# Mutating a helical minibinder against a bacterial antibiotic biosynthesis monooxygenase

An aspartate on a helix stood out at this site on a bacterial antibiotic biosynthesis monooxygenase, where it shared the surface with several glutamates and a hydrophobic patch along a strand. The binder was a 63-residue design with three helices. Structures and binding effects alike were computed, not measured, so they may be mistaken.

Target sequence: MAKRVTAVARVRARAGAEERVKRACLALVAPSRGEAGCLNYDLHQSADDPALFLFYENWESREDLERHLESKHSVQFDESTAGLLAEPEEVTFWEKLG

Starting binder: MSAEERREAQARRLRQDLQERAERKGVDGRAYLEEFDRAVEEALLQGQRPILRAYIRIKRRLQ

This is the structural model for those sequences.
């Protein structure tokens, strides 16, 4: 039986690249929301650090999330942000407990 | 723990999972682990998405 998974991705733009990274992050939202198994795909900007962005995602199954990671728009995101990040993107996985 | 340390810890866990899958399948895992290690090396400044994609690709071949 498929088990839902939560993913949190943190993206920090290099100084001067904030708007370009924001645009690249926004470009992921609509295509990702259209994928089978996407329950939500929400982009946030830190209230304390305008260079820091966070995706909060829930997927119907691990397989759906894995397909998303291999998607054209996911690969395009990596390409469009190459050289623009202050640190490597971090992606973590969570199980909802409440 | 730093972001780099968390990324390295994740890569180690994924690598261990691939090794275990190869063992369960009864195949020599060395080539698969070398492929994964190269992907980790190449992803140095890009982050975890390419590492996760390499893991997914290799895991499917070990199913």
């Amino acid at each position: 039986m498929a088990k839902r998974v939560t993913a949190v991705a943190r993206v920090r733009a290099r100084a001067g690249a904030e708007e370009r990274v924001k645009r690249a992050c926004l470009a992921l939202v609509a295509p990702s929301r259209g994928e089978a198994g996407c329950l939500n795909y929400d982009l946030h900007q830190s209230a304390d650090d305008p260079a820091l962005f966070l995706f909060y995602e829930n997927w119907e199954s691990r397989e759906d999330l894995e397909r998303h990671l291999e998607s054209k728009h996911s690969v395009q995101f990596d390409e469009s942000t190459a050289g623009l990040l202050a640190e490597p993107e971090e992606v973590t996985f969570w199980e909802k407990l409440g | 723990m730093s972001a780099e340390e968390r990324r390295e810890a994740q890569a180690r866990r994924l690598r261990q999972d691939l090794q275990e899958r190869a063992e369960r399948k009864g195949v020599d895992g060395r080539a698969y682990l070398e492929e994964f290690d190269r992907a980790v090396e190449e992803a140095l400044l890009q982050g975890q998405r390419p590492i996760l994609r390499a893991y997914i690709r290799i895991k499917r071949r070990l199913q």

Binder helix 3 made most of the initial contacts. Its R49, R53, K59 and R60 formed salt bridges with target E89, D78, E66 and E70, respectively, while its Q48 and L52 lay against the strand around target V91. Helix 1 added contacts through R6, R7 and Q10.

All mutations were in the binder. Each variant was built on, and compared with, the best design so far, called the baseline.

## R49->N and L52->Q

R49->N with L52->Q greatly reduced predicted binding. R49 had reached target S74, F77, D78 and E89, and L52 had covered target L69, V91 and F93. The variant could not be placed reliably, so its contacts were unknown. Losing a long cation and a hydrophobic side chain together plausibly weakened both patches.

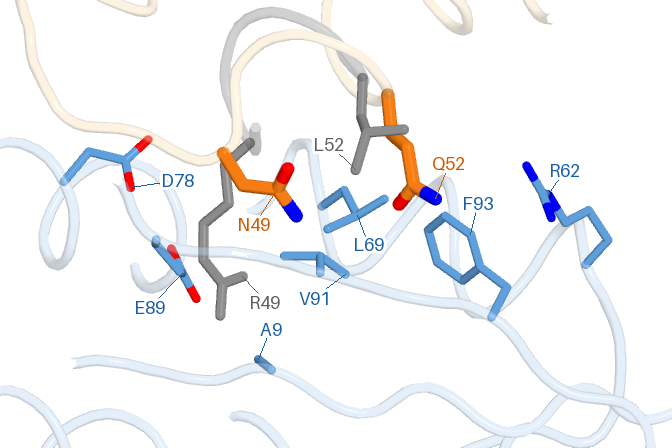
R49->N and L52->Q are overlaid on the baseline pose near target D78, E89, V91 and F93, with old side chains gray, new ones orange and target residues blue. In every panel, a dashed line is a polar contact in that particular model; the description keeps to bonds found in a majority of the models.

## Q48->M and R53->W

Combining Q48->M and R53->W also reduced predicted binding sharply, leaving no trustworthy pose. Q48 had hydrogen-bonded to the backbone of target V91, and R53 had bonded to target S74, D78 and the L69 backbone. Tryptophan lacks arginine's charge and most of its hydrogen-bond donors, but the pair did not reveal which mutation was responsible.

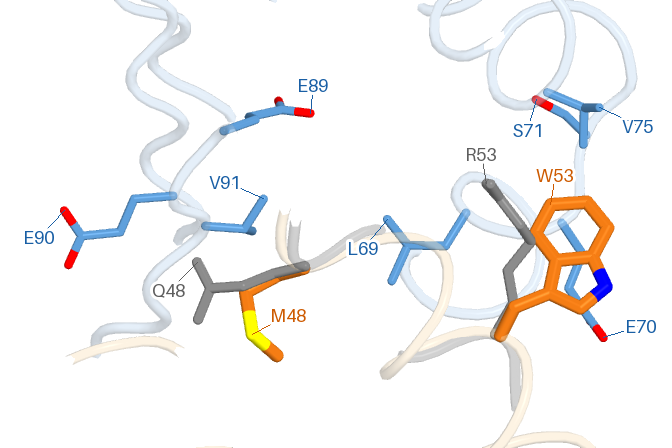
R53->W and Q48->M are overlaid on the baseline pose beside target L69, V75, E89 and V91.

## L44->A and I56->V

With L44->A and I56->V, predicted binding improved greatly, and both entered the baseline. Position 44 only grazed target P88 before and after. The smaller V56 kept contact with target E66 and exchanged L69 for E70.

Elsewhere, binder Q46 gained hydrogen bonds to target T81 and the E89 backbone, and binder R53 gained one to the target S74 backbone. Binder R6 and L52 stopped packing against target E90 and L69, respectively. Smaller side chains may have let the helices settle into better hydrogen-bonding positions, though neither mutation was tested alone.

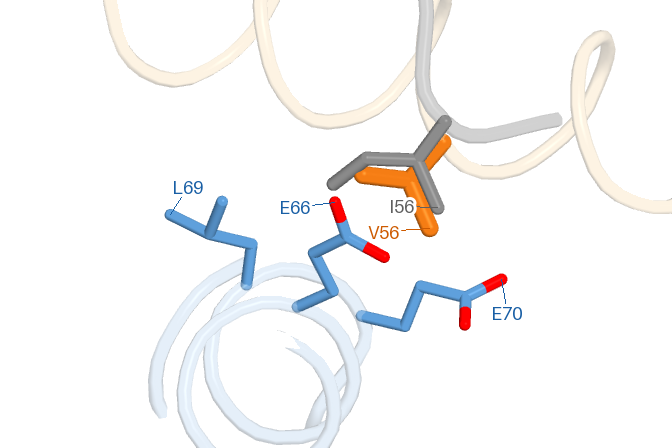
I56->V is shown beside target E66, L69 and E70.

## L45->P and Q46->I

Predicted binding was much reduced by L45->P with Q46->I. P45 lost leucine's faint contact with target P88. I46 kept the backbone bond to target E89 and rested against D78, but its hydrocarbon side chain could not hydrogen-bond to T81. Binder R53 also lost its bond to the target S74 backbone. The missing polar contacts offered one explanation, and proline's backbone constraint another.

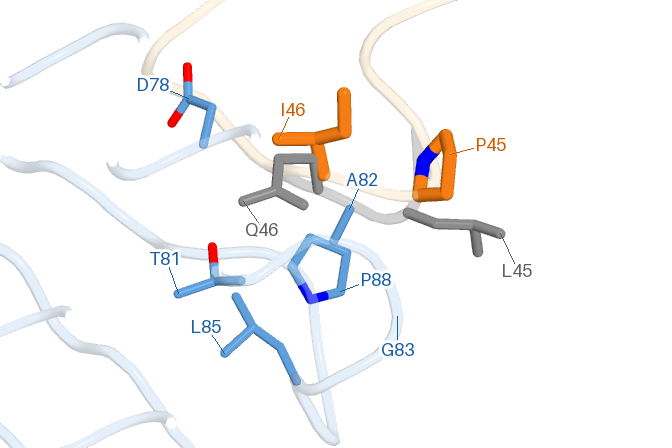
Q46->I and L45->P are shown with target D78, T81 and P88.

## R53->E and Y55->H

The variant carrying R53->E and Y55->H had strongly reduced predicted binding. E53 touched target L69 but put a negative charge beside target D78, where arginine had formed a salt bridge. Binder R49 lost its bonds to target S74 and D78 as well. Since Y55 had only brushed target R62 and E66, and H55 made no lasting contact, charge reversal seemed the likelier cause.

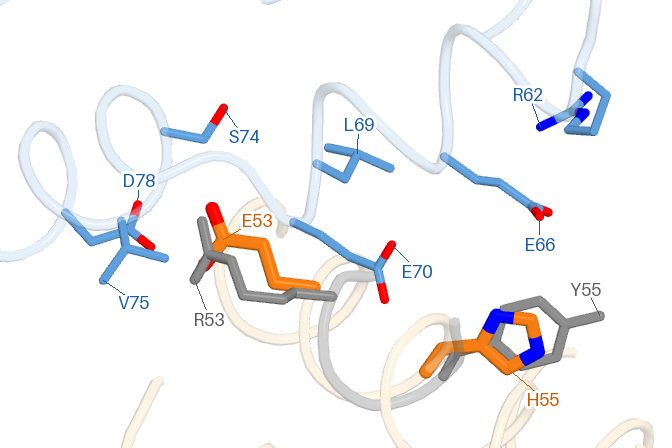
R53->E and Y55->H appear with target R62, E66, S74 and D78.

## R6->Y and L52->I

R6->Y plus L52->I reduced predicted binding by a wide margin. Y6 traded a salt bridge with target E90 for contact with T92 and a hydrogen bond to the F93 backbone. I52 kept target F93 but shifted from V91 to L69. Hydrogen bonds from binder Q46 to target T81 and binder Q48 to target E89 also disappeared, suggesting that the new contacts came with a poorer fit along the strand.

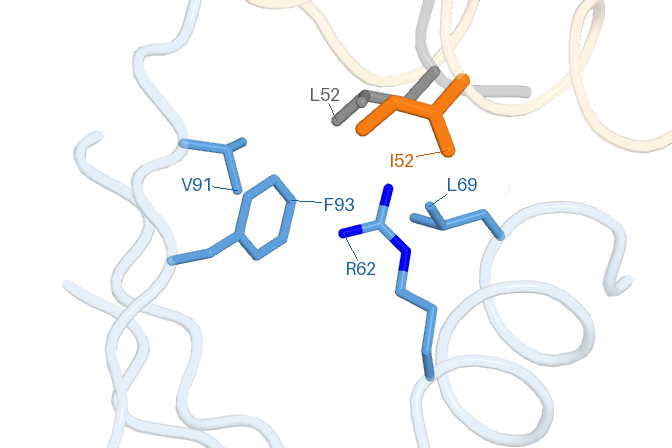
L52->I is shown against target L69, V91 and F93.

## A31->E and Q48->M

A31->E and Q48->M improved predicted binding, and both were carried forward. Position 31 had no stable target contact in either form. M48 kept the backbone-to-backbone bond with target E89 and the packing against V91, while giving up contact with E90 and the hydrogen bond to V91. Methionine may have suited the hydrophobic valine, although an indirect effect of binder E31 remained possible. The result also cast suspicion on tryptophan in the earlier pairing with Q48->M.

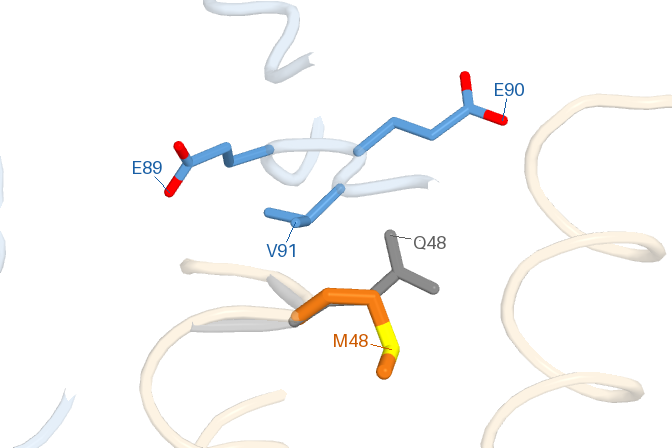
Q48->M is shown along target E89, E90 and V91.

## R7->F and V56->M

Introducing R7->F and V56->M reduced predicted binding. F7 lay against target P88 as arginine had, and M56 added target L69 to its contacts with E66 and E70. However, binder R49 and R57 lost their respective salt bridges to target D78 and E70, and binder R6 approached the like-charged target R10. Extra packing apparently did not repay the electrostatic cost.

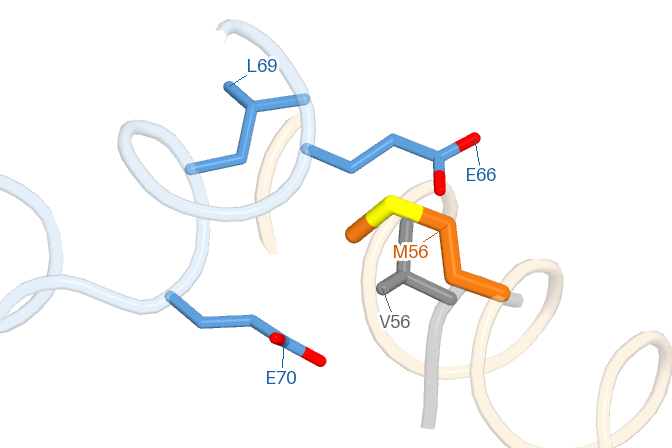
V56->M appears next to target E66, L69 and E70.

## R53->Q and K59->A

Predicted binding was reduced after R53->Q and K59->A. Q53 still hydrogen-bonded to target S74, D78 and the L69 backbone, but had no charge for a salt bridge. A59 gave up the bridge to target E66, and binder R57 lost its own to target E70. Neutral hydrogen bonds seemed only a partial substitute for charge pairing on this acidic surface.

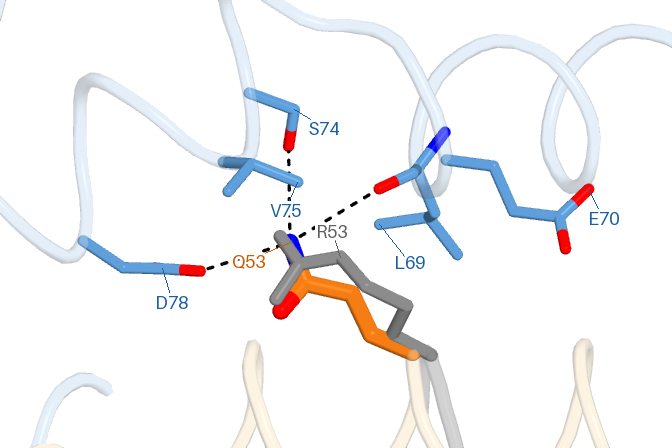
R53->Q is shown with target L69, S74 and D78.

## R49->K and K59->R

The swaps R49->K and K59->R greatly reduced predicted binding. K49 retained the salt bridge to target E89 but left S74, F77 and D78 to lie against L69 and V91. R59 still paired with target E66, close to the positive target R62. Both swaps preserved charge, so geometry probably mattered: arginine's broad guanidinium group can span partners that lysine's single amino group cannot.

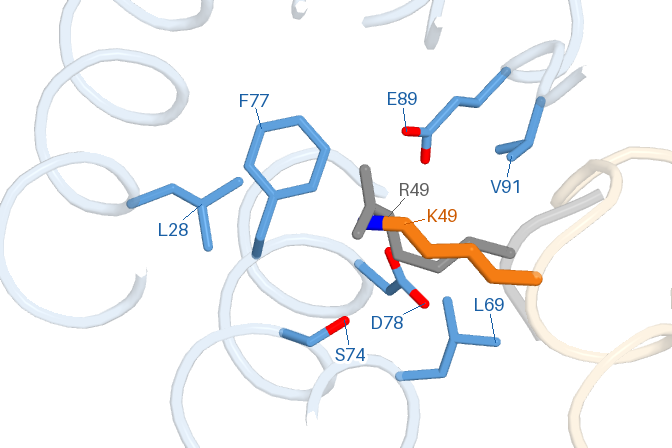
R49->K is shown among target L69, S74, F77, D78 and E89.

## Q10->L and Q46->I

Together, Q10->L and Q46->I left predicted binding far lower. L10 lost glutamine's hydrogen bond to the target V91 backbone and found no steady replacement. I46 again kept the backbone bond to target E89 while losing the bond to T81. Both glutamines had apparently supplied polar links that hydrophobic side chains of similar size could not replace.

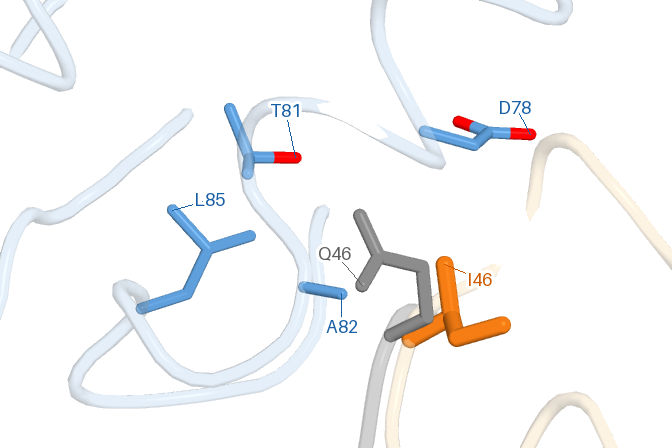
Q46->I appears beside target D78, T81, A82 and L85.

## A44->F and Q46->E

A44->F with Q46->E reduced predicted binding. Despite its bulk, F44 still only skimmed target P88. E46 held the backbone bond to target E89 but lost T81 and D78. Glutamate resembles glutamine in shape, so the loss may have reflected its missing amide donor or its negative charge near target D78.

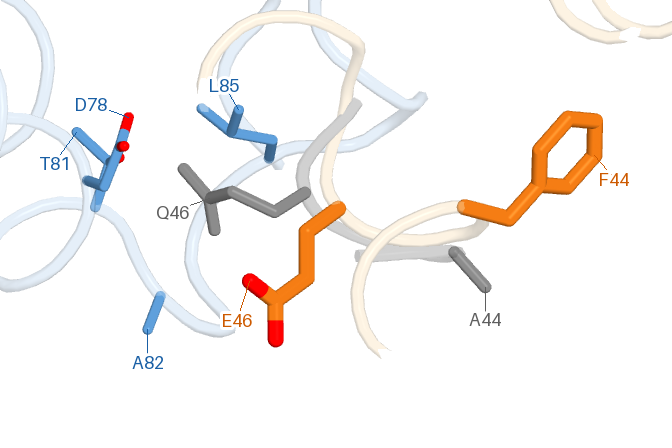
Q46->E and A44->F are shown with target D78, T81, A82 and L85.

## R49->H and V56->T

R49->H and V56->T produced a large reduction in predicted binding. H49 hydrogen-bonded to target D78, but lost the salt bridges to D78 and E89 and the contacts with S74 and F77. T56 kept target E66 and lost E70. Histidine, shorter and mostly neutral, probably could not maintain arginine's network, though threonine may have added to the loss.

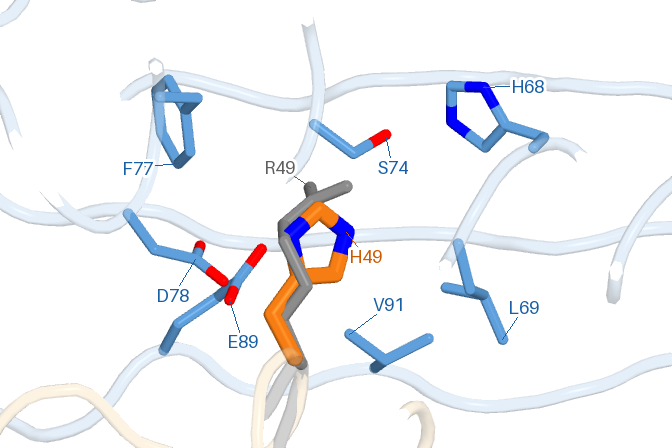
R49->H is shown among target S74, F77, D78 and E89.

## A3->G and L45->P

Predicted binding improved with A3->G and L45->P, and the pair joined the baseline. Both positions stayed at the fringe, G3 near target E90 and P45 near target P88, so their own contacts did not explain the gain. Binder R7 acquired a salt bridge to target E90, perhaps through a small backbone adjustment. Proline's acceptance here suggested that Q46->I had been the main liability in their earlier pairing.

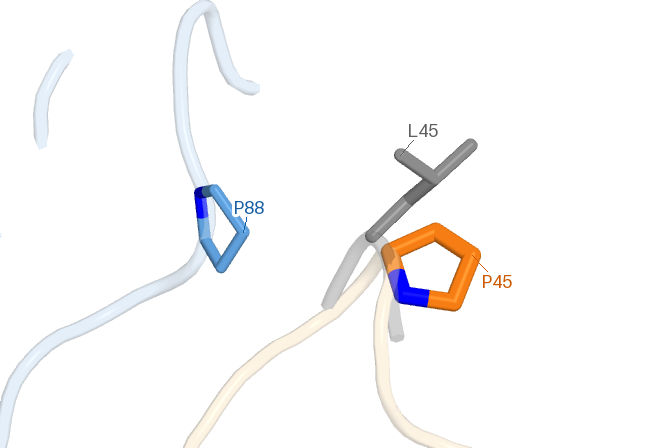
L45->P is shown near target P88.

## R6->I and K59->D

Pairing R6->I with K59->D reduced predicted binding severely, and the binder shifted on the target. I6 touched target E87 instead of pairing with E90, while D59 formed a salt bridge with target R62 instead of E66. Binder R7 also lost its bridge to target E90. The new charge pair apparently could not offset those it displaced.

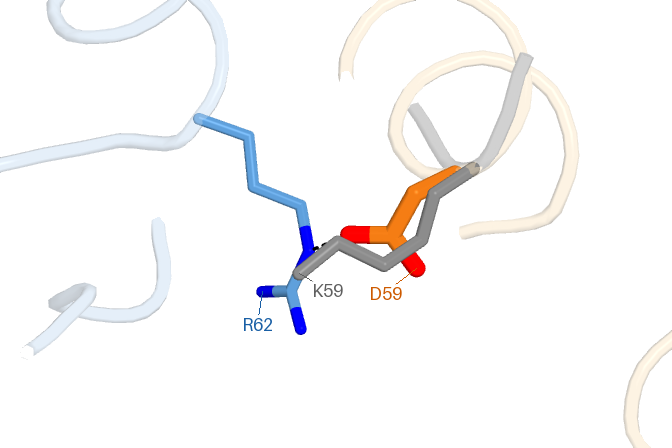
K59->D is shown beside target R62, with the old binder overlaid on the new pose.

## P45->W and L52->F

With P45->W and L52->F, predicted binding was heavily reduced. W45 remained in marginal contact with target P88, and F52 covered target V91 and F93 as leucine had. Binder R7 lost packing against target E90, while binder R53 gained it against target L69. These modest changes did not account for so large a drop.

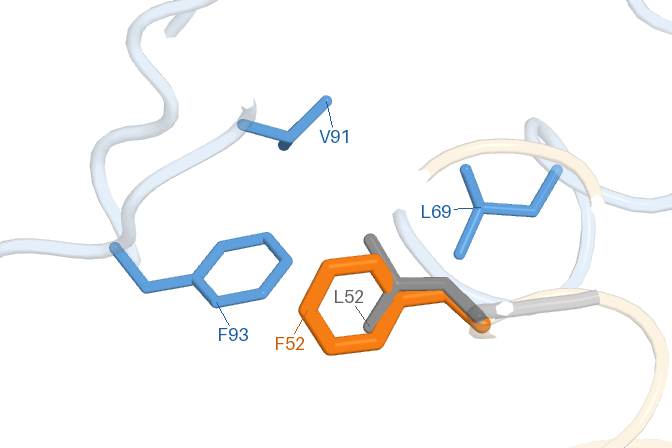
L52->F appears against target L69, V91 and F93.

## G47->H and P50->H

G47->H and P50->H sharply reduced predicted binding. In the loop before binder helix 3, G47 had lightly touched target P88 and E89, whereas H47 leaned on target D78 and bonded to its backbone. H50 largely lost proline's contact with that aspartate, binder Q46 stopped packing there, and binder R7 lost its bridge to target E90. Replacing glycine and proline may have distorted the turn into the helix.

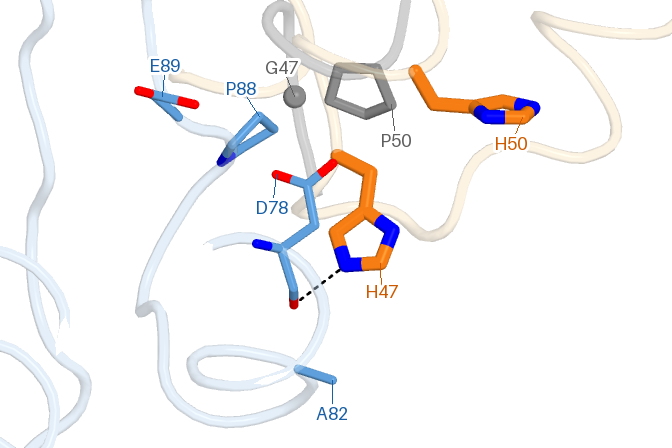
G47->H and P50->H are shown with target D78, A82, P88 and E89.

## G47->M and R53->W

Predicted binding was greatly reduced by G47->M with R53->W, and no dependable pose emerged. The variant removed both the flexible loop glycine and the arginine that had bonded to target L69, S74 and D78. Both variants containing W53 had lacked a reliable pose, which pointed toward tryptophan without clearing M47.

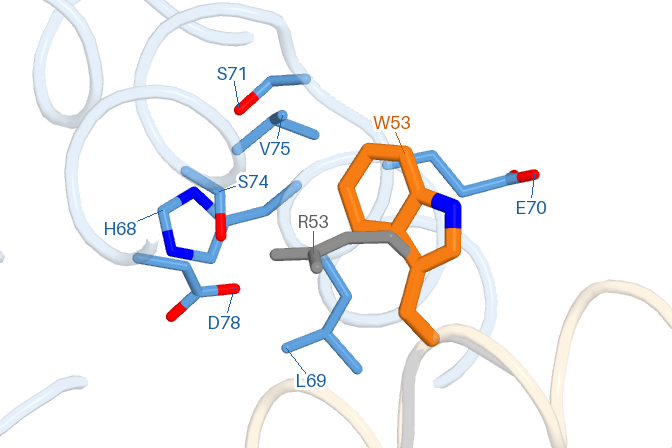
R53->W is overlaid on the baseline pose near target L69, S74, V75 and D78.

## The final design and what the predictions favored

The best design carried A3->G, A31->E, L44->A, L45->P, Q48->M and I56->V. Its predicted binding was greatly improved over the start, and its interface was modelled with confidence.

Final binder: MSGEERREAQARRLRQDLQERAERKGVDGREYLEEFDRAVEEAAPQGMRPILRAYVRIKRRLQ

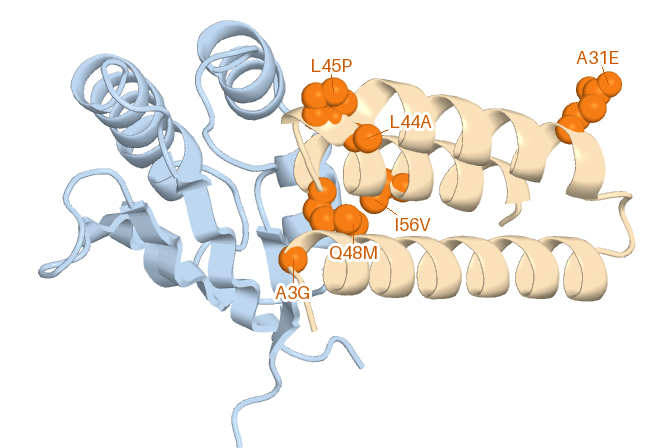
The final complex is shown with the target pale blue, the binder pale orange and the side chains that differ from the start as orange spheres.

The predictions favored a positively charged helix 3 facing the acidic site. At its center were arginines at binder positions 49 and 53, both engaging target S74 and D78, with R49 also reaching target E89. Around them, binder R57 and R60 paired with target E70, binder K59 with target E66, and binder R6 and R7 with target E90.

The preferred polar links came from binder Q10 to the target V91 backbone and binder Q46 to target T81, alongside backbone bonds from positions 46 and 48 to target E89. Moderate hydrophobic side chains completed the fit: binder M48 on target V91, binder L52 on target V91 and F93, and a compact valine at 56. The turn into helix 3 fared best with G47 and P50 retained.

Because mutations came in pairs, these individual preferences remained inferences. Overall, the predictions argued against replacing either central arginine, even with lysine at 49, placing acidic side chains near target D78, making Q10 or Q46 hydrophobic, reshaping L52, or adding bulk at the expense of salt bridges.